# Point mutations in a nanobody directed at a DUF4404 family protein

## The starting design

The starting design was a 116-residue nanobody (VHH) modelled against a DUF4404 family protein from a Myxococcales bacterium, or possibly one domain of that protein.

Target sequence: MPRKRLQEALDALHQQLESTEELGAEDREALVEAIKDIQKALSVSRTAPPSSEGALSRRVYSLIEDLESSHPKVADLLRNVSESLANLGI

Starting nanobody: EVQLVESGGGLVQAGGSLGLSCSASGLTSPILYRGWYRQAPGKQREFVARIYDVGSTSYADTVKGRFTISRDNAKNTVYLQMNSLKPEDTAVYYCSSLTEELRGYWGQGTLVTVSS

The predicted pose of the binder on its target:
Amino acid sequence: MPRKRLQEALDALHQQLESTEELGAEDREALVEAIKDIQKALSVSRTAPPSSEGALSRRVYSLIEDLESSHPKVADLLRNVSESLANLGI
Amino acid sequence: EVQLVESGGGLVQAGGSLGLSCSASGLTSPILYRGWYRQAPGKQREFVARIYDVGSTSYADTVKGRFTISRDNAKNTVYLQMNSLKPEDTAVYYCSSLTEELRGYWGQGTLVTVSS
């Protein structure tokens, strides 16, 4: 179920982004690259190796901090994505 | 400037198949993903299928195994092949795209009616 929960979290994020006011260019680029890297990781492996060094989870966590004040709804959804990534070890 | 043009909607009998397509024009930014949503009468719009630029796909549980999303990047077109259609699949189907600039675009919708 961890993979399904990640997909559900991403679906919620995408729906919010479709109605969200414009992000700043740096935050936008970082978010797009994170989404691309998450999808790339999902297409390569059905299970992530266990790791205390979940690099994608930490990158998403950095975005949460950057966006909390300006786009709190997006930040909340990214929190769900970060948790799901951590559960997959990525 | 970007326009999404849907085609392929119509009336089909339960158990039948129907293919939808959606062509994009005016595209000036790379696409992050393309997809399909649907809205049945009296219900909220719901996610159906999504295909990312990297090729990964996602489907709603209600359509898994019956619907297939695919694309032709040379034509800027995304497809939804719908098989084993049920009356519950009756809805207006909307094509959507999200660009790498995080701009969302929607088509006007195409009606699919599945008769029993």

Residues are numbered sequentially along each chain, not by an antibody scheme. All structures and binding outcomes were computed, and none was measured.

The nanobody lay against a largely helical surface. In CDR1, Leu32 rested on the target's Ile35, while Tyr33 lay against its His14 and, like framework Tyr37, hydrogen-bonded to its Glu18. CDR2 met the target's Gln7, Asp11, His14 and Gln39, with Arg50 forming a salt bridge to Asp11. CDR3 reached the target's Leu17, Arg28, Val32 and Lys36. Each variant was compared with the parent, meaning the best design up to that point.

## Y52R

Y52R was a predicted loss for binding. In the parent, CDR2 Tyr52 lay against the target's His14 and Gln39 and hydrogen-bonded to them. The arginine variant could not be placed reliably, suggesting that a flexible cation was a poor substitute for the phenolic ring.

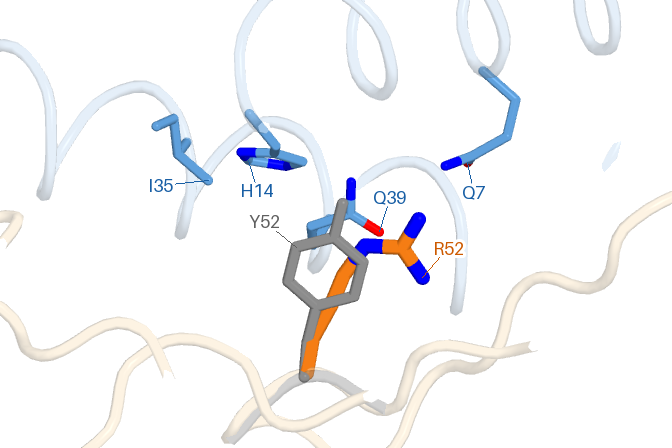
Y52R laid onto the parent's pose, with the old side chain gray, the new one orange, and the target's Gln7, His14, Ile35 and Gln39 blue. These views use one predicted model apiece and draw its polar contacts as dashes; a bond that most other predictions lack is treated as absent in the text.

## E100L

Once E100L was introduced, the nanobody became a weaker binder in the model. CDR3 Glu100 had contacted the target's Val32 and formed a salt bridge with its Lys36. Leucine cannot pair with a charge, which may explain why no dependable binding mode emerged.

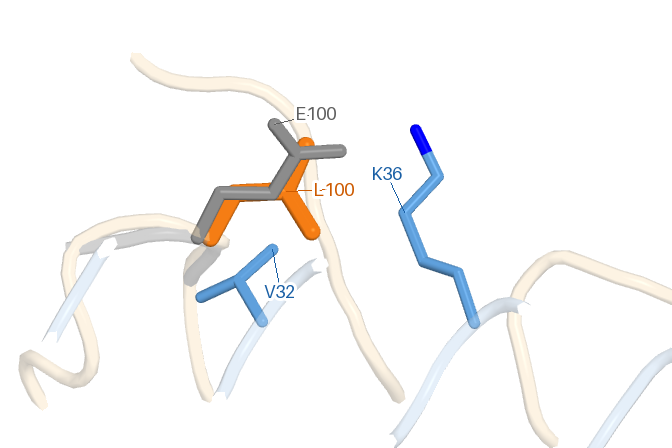
E100L with the target's Val32 and Lys36.

## L102H

Predicted engagement of the target by the L102H variant waned. CDR3 Leu102 had nestled among the target's Leu17, Arg28 and Val32. With histidine the complex was uncertain, perhaps because a polar ring suited this mostly aliphatic patch poorly.

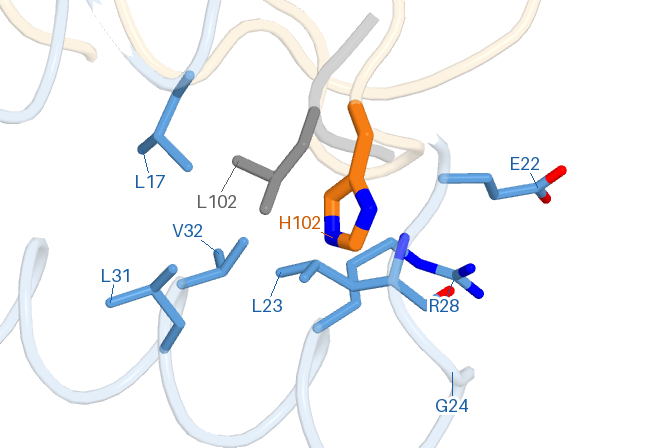
L102H laid onto the parent's pose, with target residues including Leu17, Arg28, Leu31 and Val32.

## Y52H

Y52H was computed to be a loss for binding. Histidine retains a ring and can form hydrogen bonds, but it may have been too short to bridge the target's His14 and Gln39 as tyrosine had. Its placement remained unresolved.

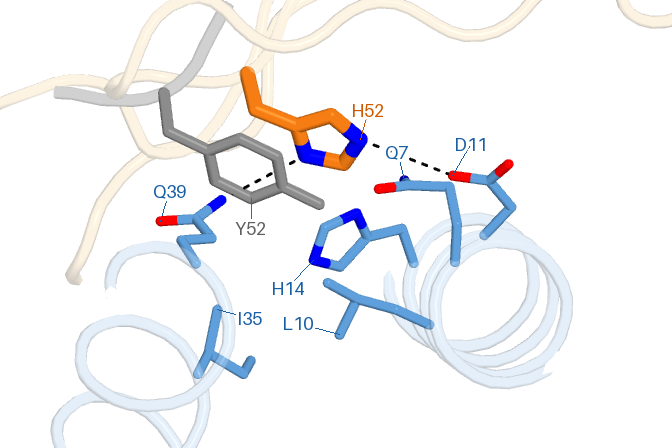
Y52H with target residues including His14, Ile35 and Gln39.

## Y52N

With Y52N, the nanobody became a weaker predicted binder. Asparagine offers polar groups without the broad face that tyrosine had presented to the target's His14 and Gln39. The model settled on no clear arrangement, hinting that polarity alone was insufficient.

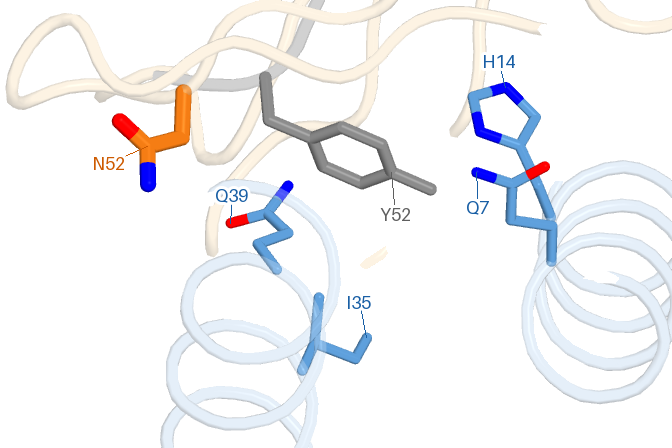
Y52N with the target's Gln7, His14, Ile35 and Gln39.

## Y52T

Modelled engagement by the Y52T variant declined. Threonine keeps a hydroxyl but holds it near the backbone, probably too far from tyrosine's partners on the target. Again, no trustworthy complex was obtained.

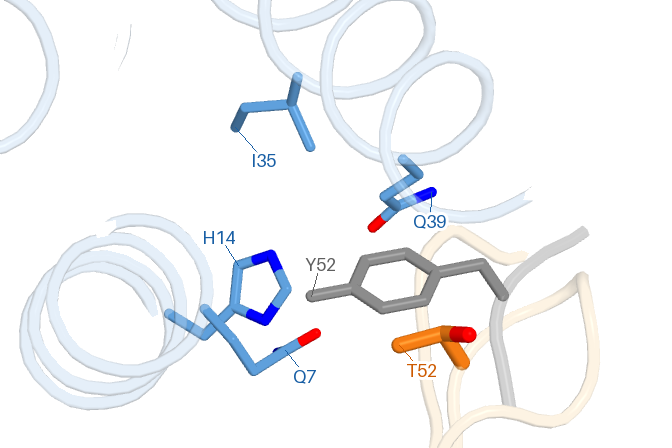
Y52T with the target's Gln7, His14, Ile35 and Gln39.

## E101L

E101L was predicted to be binding-neutral. CDR3 Glu101 had only grazed the target's Arg28, whereas leucine lay firmly against it. The added contact brought no evident benefit, and the parent was retained.

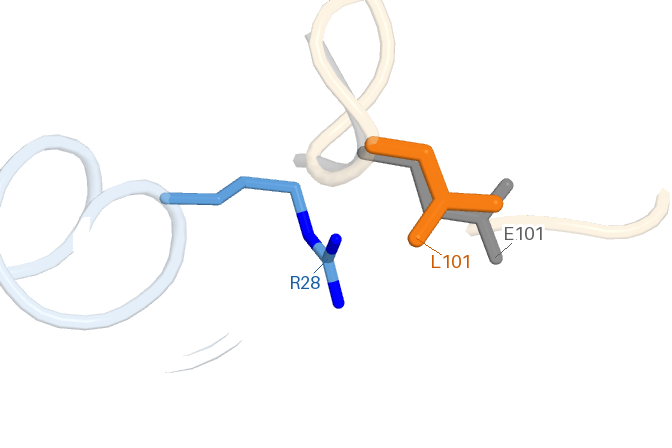
E101L with the target's Arg28.

## S58I

Once S58I was introduced, the nanobody was expected to bind more weakly. CDR2 Ser58 had sat against the target's Gln7 and hydrogen-bonded to it. Isoleucine adds bulk and removes the hydroxyl, either of which could account for the uncertain docking.

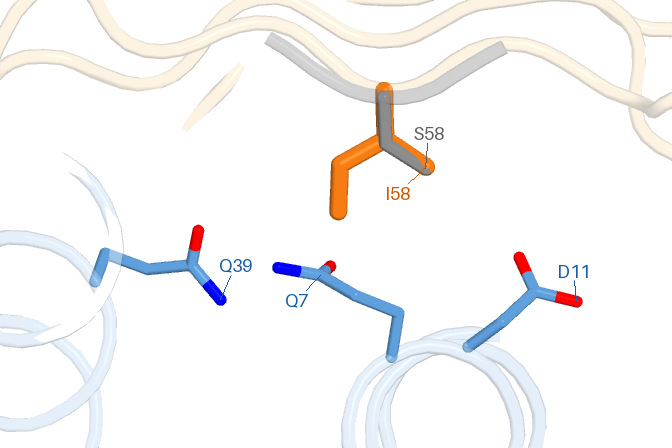
S58I with the target's Gln7, Asp11 and Gln39.

## Y52F

Predicted engagement by the Y52F variant weakened. Phenylalanine lacks only the hydroxyl of tyrosine, which had hydrogen-bonded to the target's His14 and Gln39, yet it gave no reliable complex. Together, the substitutions at position 52 suggested that this parent needed both the ring and its polar tip.

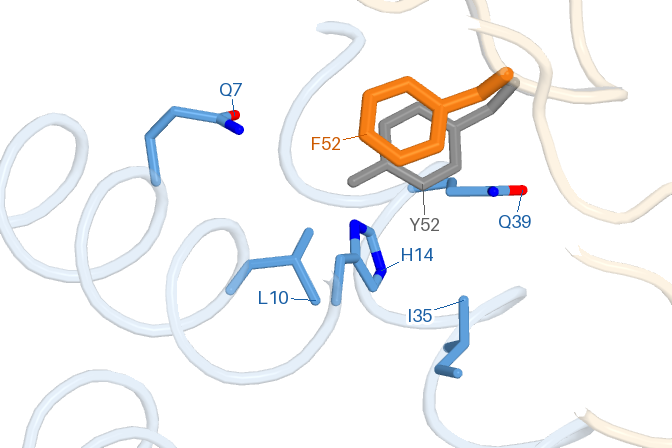
Y52F with target residues including Leu10, His14 and Gln39.

## L32F

L32F was a loss for binding in the model. CDR1 Leu32 had rested on the target's Ile35, whereas the phenylalanine variant found no convincing position. Since both side chains are hydrophobic, size or shape was the likelier obstacle.

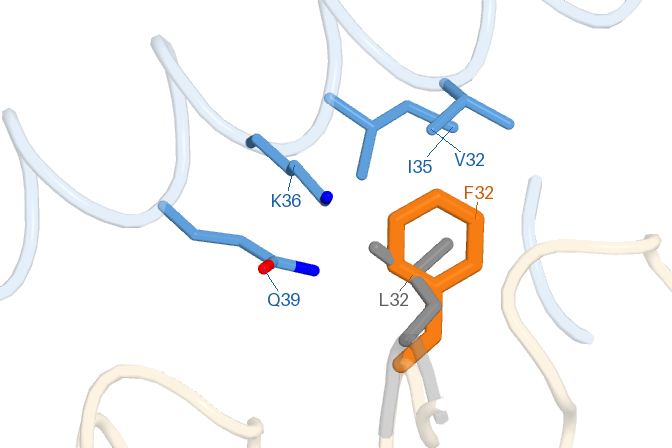
L32F with the target's Val32, Ile35, Lys36 and Gln39.

## V54D

V54D made the nanobody a weaker predicted binder. CDR2 Val54 had leaned on the target's Gln39, but with aspartate the binding mode was ill defined. Replacing a small nonpolar contact with a charge may have carried an uncompensated cost in desolvation.

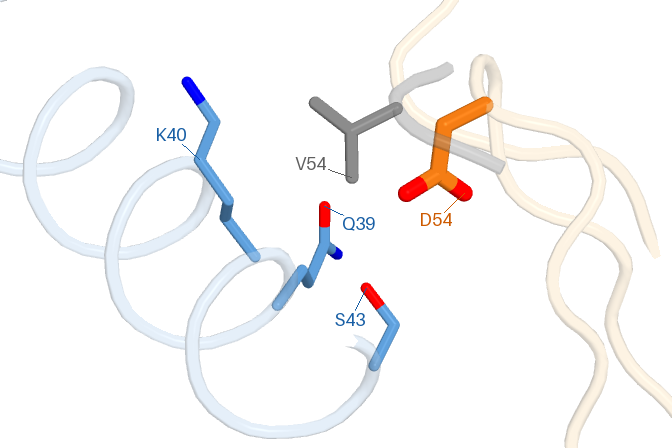
V54D with the target's Gln39, Lys40 and Ser43.

## G104A

Computed engagement of the target by the G104A variant intensified. CDR3 Gly104 had made no consistent contact, and alanine only brushed the target's Glu18. So light a touch hardly explained the gain, although alanine may also have restrained the loop. This variant became the parent.

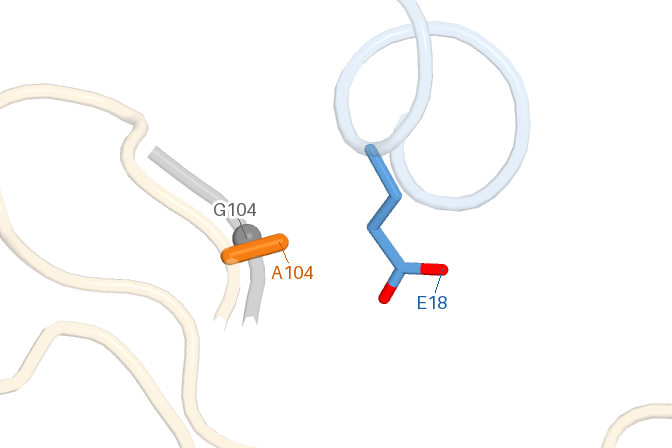
G104A with the target's Glu18.

## Y33S

Y33S was a large predicted gain for binding. CDR1 Tyr33 had lain against the target's His14 and Glu18 and hydrogen-bonded to Glu18, whereas serine hydrogen-bonded to His14.

The effects spread across the interface. The nanobody's Arg50 gained a salt bridge to the target's Glu18, its Leu32 reached the target's Val32, and its Tyr52 reached the target's Leu10. Meanwhile, Tyr52 gave up its hydrogen bonds to the target's His14 and Gln39, and the nanobody's Ser56 lost its bond to Gln39. Removing the bulky ring apparently let the nanobody reseat itself more favorably. Y33S was carried forward alongside G104A.

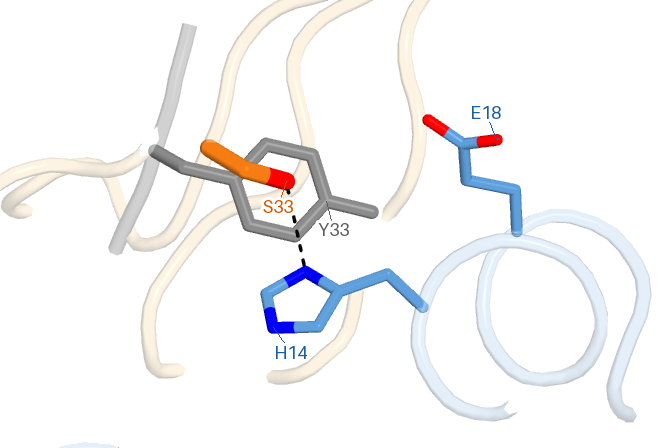
Y33S with the target's His14 and Glu18.

## L32Q

Once L32Q was introduced, the nanobody became a far weaker binder in the model. In this parent, Leu32 pressed on the target's Val32 and Lys36; glutamine merely skimmed them, along with His14 and Ile35. The nanobody's Leu98 also lost contact with the target's His14. Taken with L32F, this pointed to a need for a medium-sized aliphatic side chain.

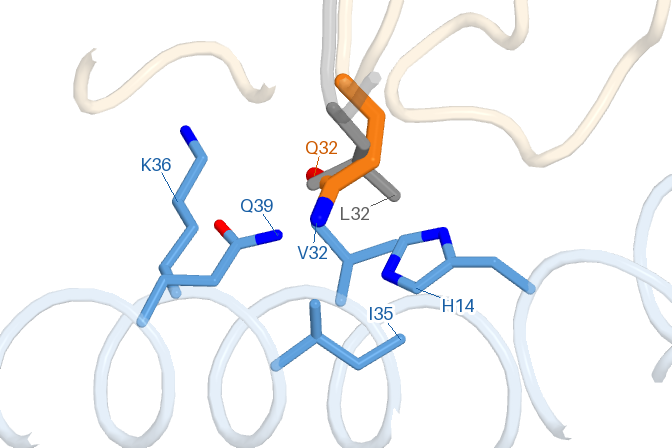
L32Q with the target's His14, Val32, Ile35, Lys36 and Gln39.

## E101D

Predicted engagement by the E101D variant waned. Like glutamate, aspartate made only glancing contact with the target's Arg28, so the local contacts did not explain the decline. Elsewhere, the nanobody's Leu32 came away from the target's Val32.

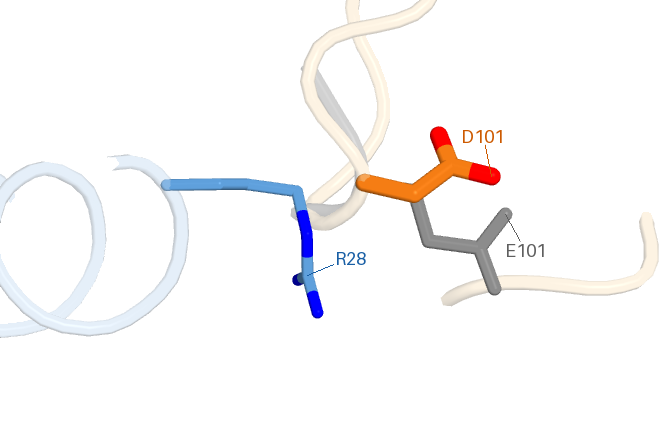
E101D with the target's Arg28.

## E100V

E100V was a computed loss for binding. Valine still met the target's Val32 but lost both the packing and the salt bridge with Lys36, and the nanobody's Leu102 parted from the target's Leu23. As with E100L, the missing carboxylate was a plausible cause.

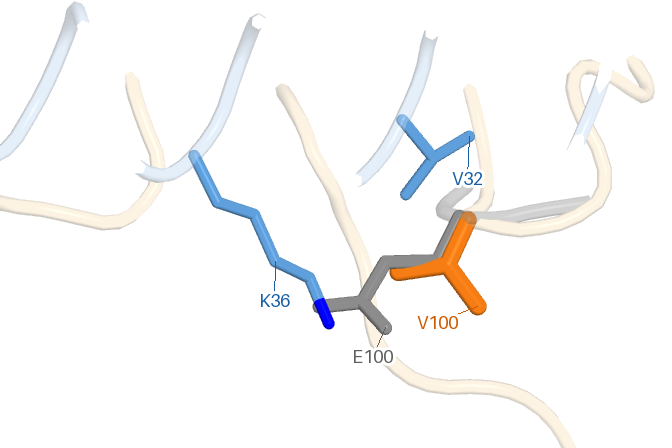
E100V with the target's Val32 and Lys36.

## S56I

With S56I, the nanobody became a tighter predicted binder. In this parent, CDR2 Ser56 had no lasting contact, whereas isoleucine lay against the target's Leu42 and Ser43, probably burying additional nonpolar surface. The nanobody also gained hydrogen bonds from its Leu32 backbone to the target's Gln39 and from its Ser58 to the target's Gln7, although its Leu102 lost contact with the target's Leu23. The mutation was kept.

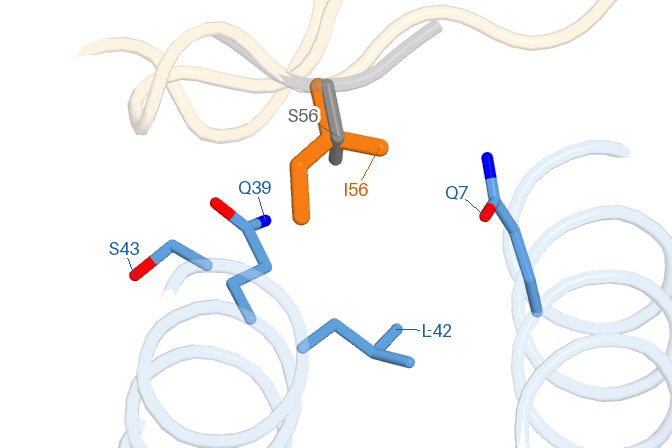
S56I with the target's Gln7, Gln39, Leu42 and Ser43.

## The resulting design

The best design combined G104A, Y33S and S56I. Its interface was modelled with confidence, and its predicted binding was far better than that of the starting nanobody.

Final nanobody: EVQLVESGGGLVQAGGSLGLSCSASGLTSPILSRGWYRQAPGKQREFVARIYDVGITSYADTVKGRFTISRDNAKNTVYLQMNSLKPEDTAVYYCSSLTEELRAYWGQGTLVTVSS

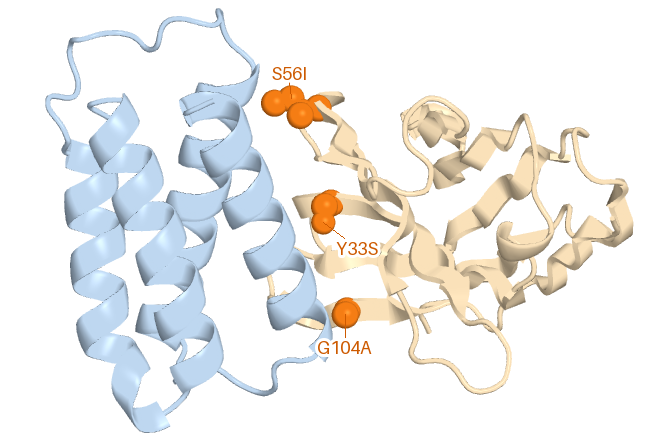
The whole final complex, with the target pale blue, the nanobody pale orange, and the side chains that differ from the start as orange spheres.

## What the target wants from a binder

The predictions favored aliphatic side chains along the target's hydrophobic helical surface. The binder's Leu32 covered the target's Val32, Ile35 and Lys36, its Leu102 met Leu17, Arg28, Leu31 and Val32, and its Val54 and Ile56 together covered Gln39, Leu42 and Ser43.

The target's charged and polar residues were matched by complementary groups. The binder's Glu100 paired with Lys36, and its Ser58 hydrogen-bonded to Gln7 and Asp11. Its Tyr52 lay against Leu10, His14 and Gln39 while hydrogen-bonding to Asp11. Its Arg50 bridged Asp11 and Glu18, although that position was never varied. Near the target's His14 and Glu18, the predictions preferred serine to tyrosine at binder position 33 and alanine to glycine at 104.

Among binder positions, the predictions disfavored every tested replacement of Tyr52, phenylalanine or glutamine at 32, aspartate at 54 or 101, histidine at 102, and nonpolar substitutes for Ser58 or Glu100. Added hydrophobicity was favored where it reached unused nonpolar surface, but not where it displaced a polar partnership.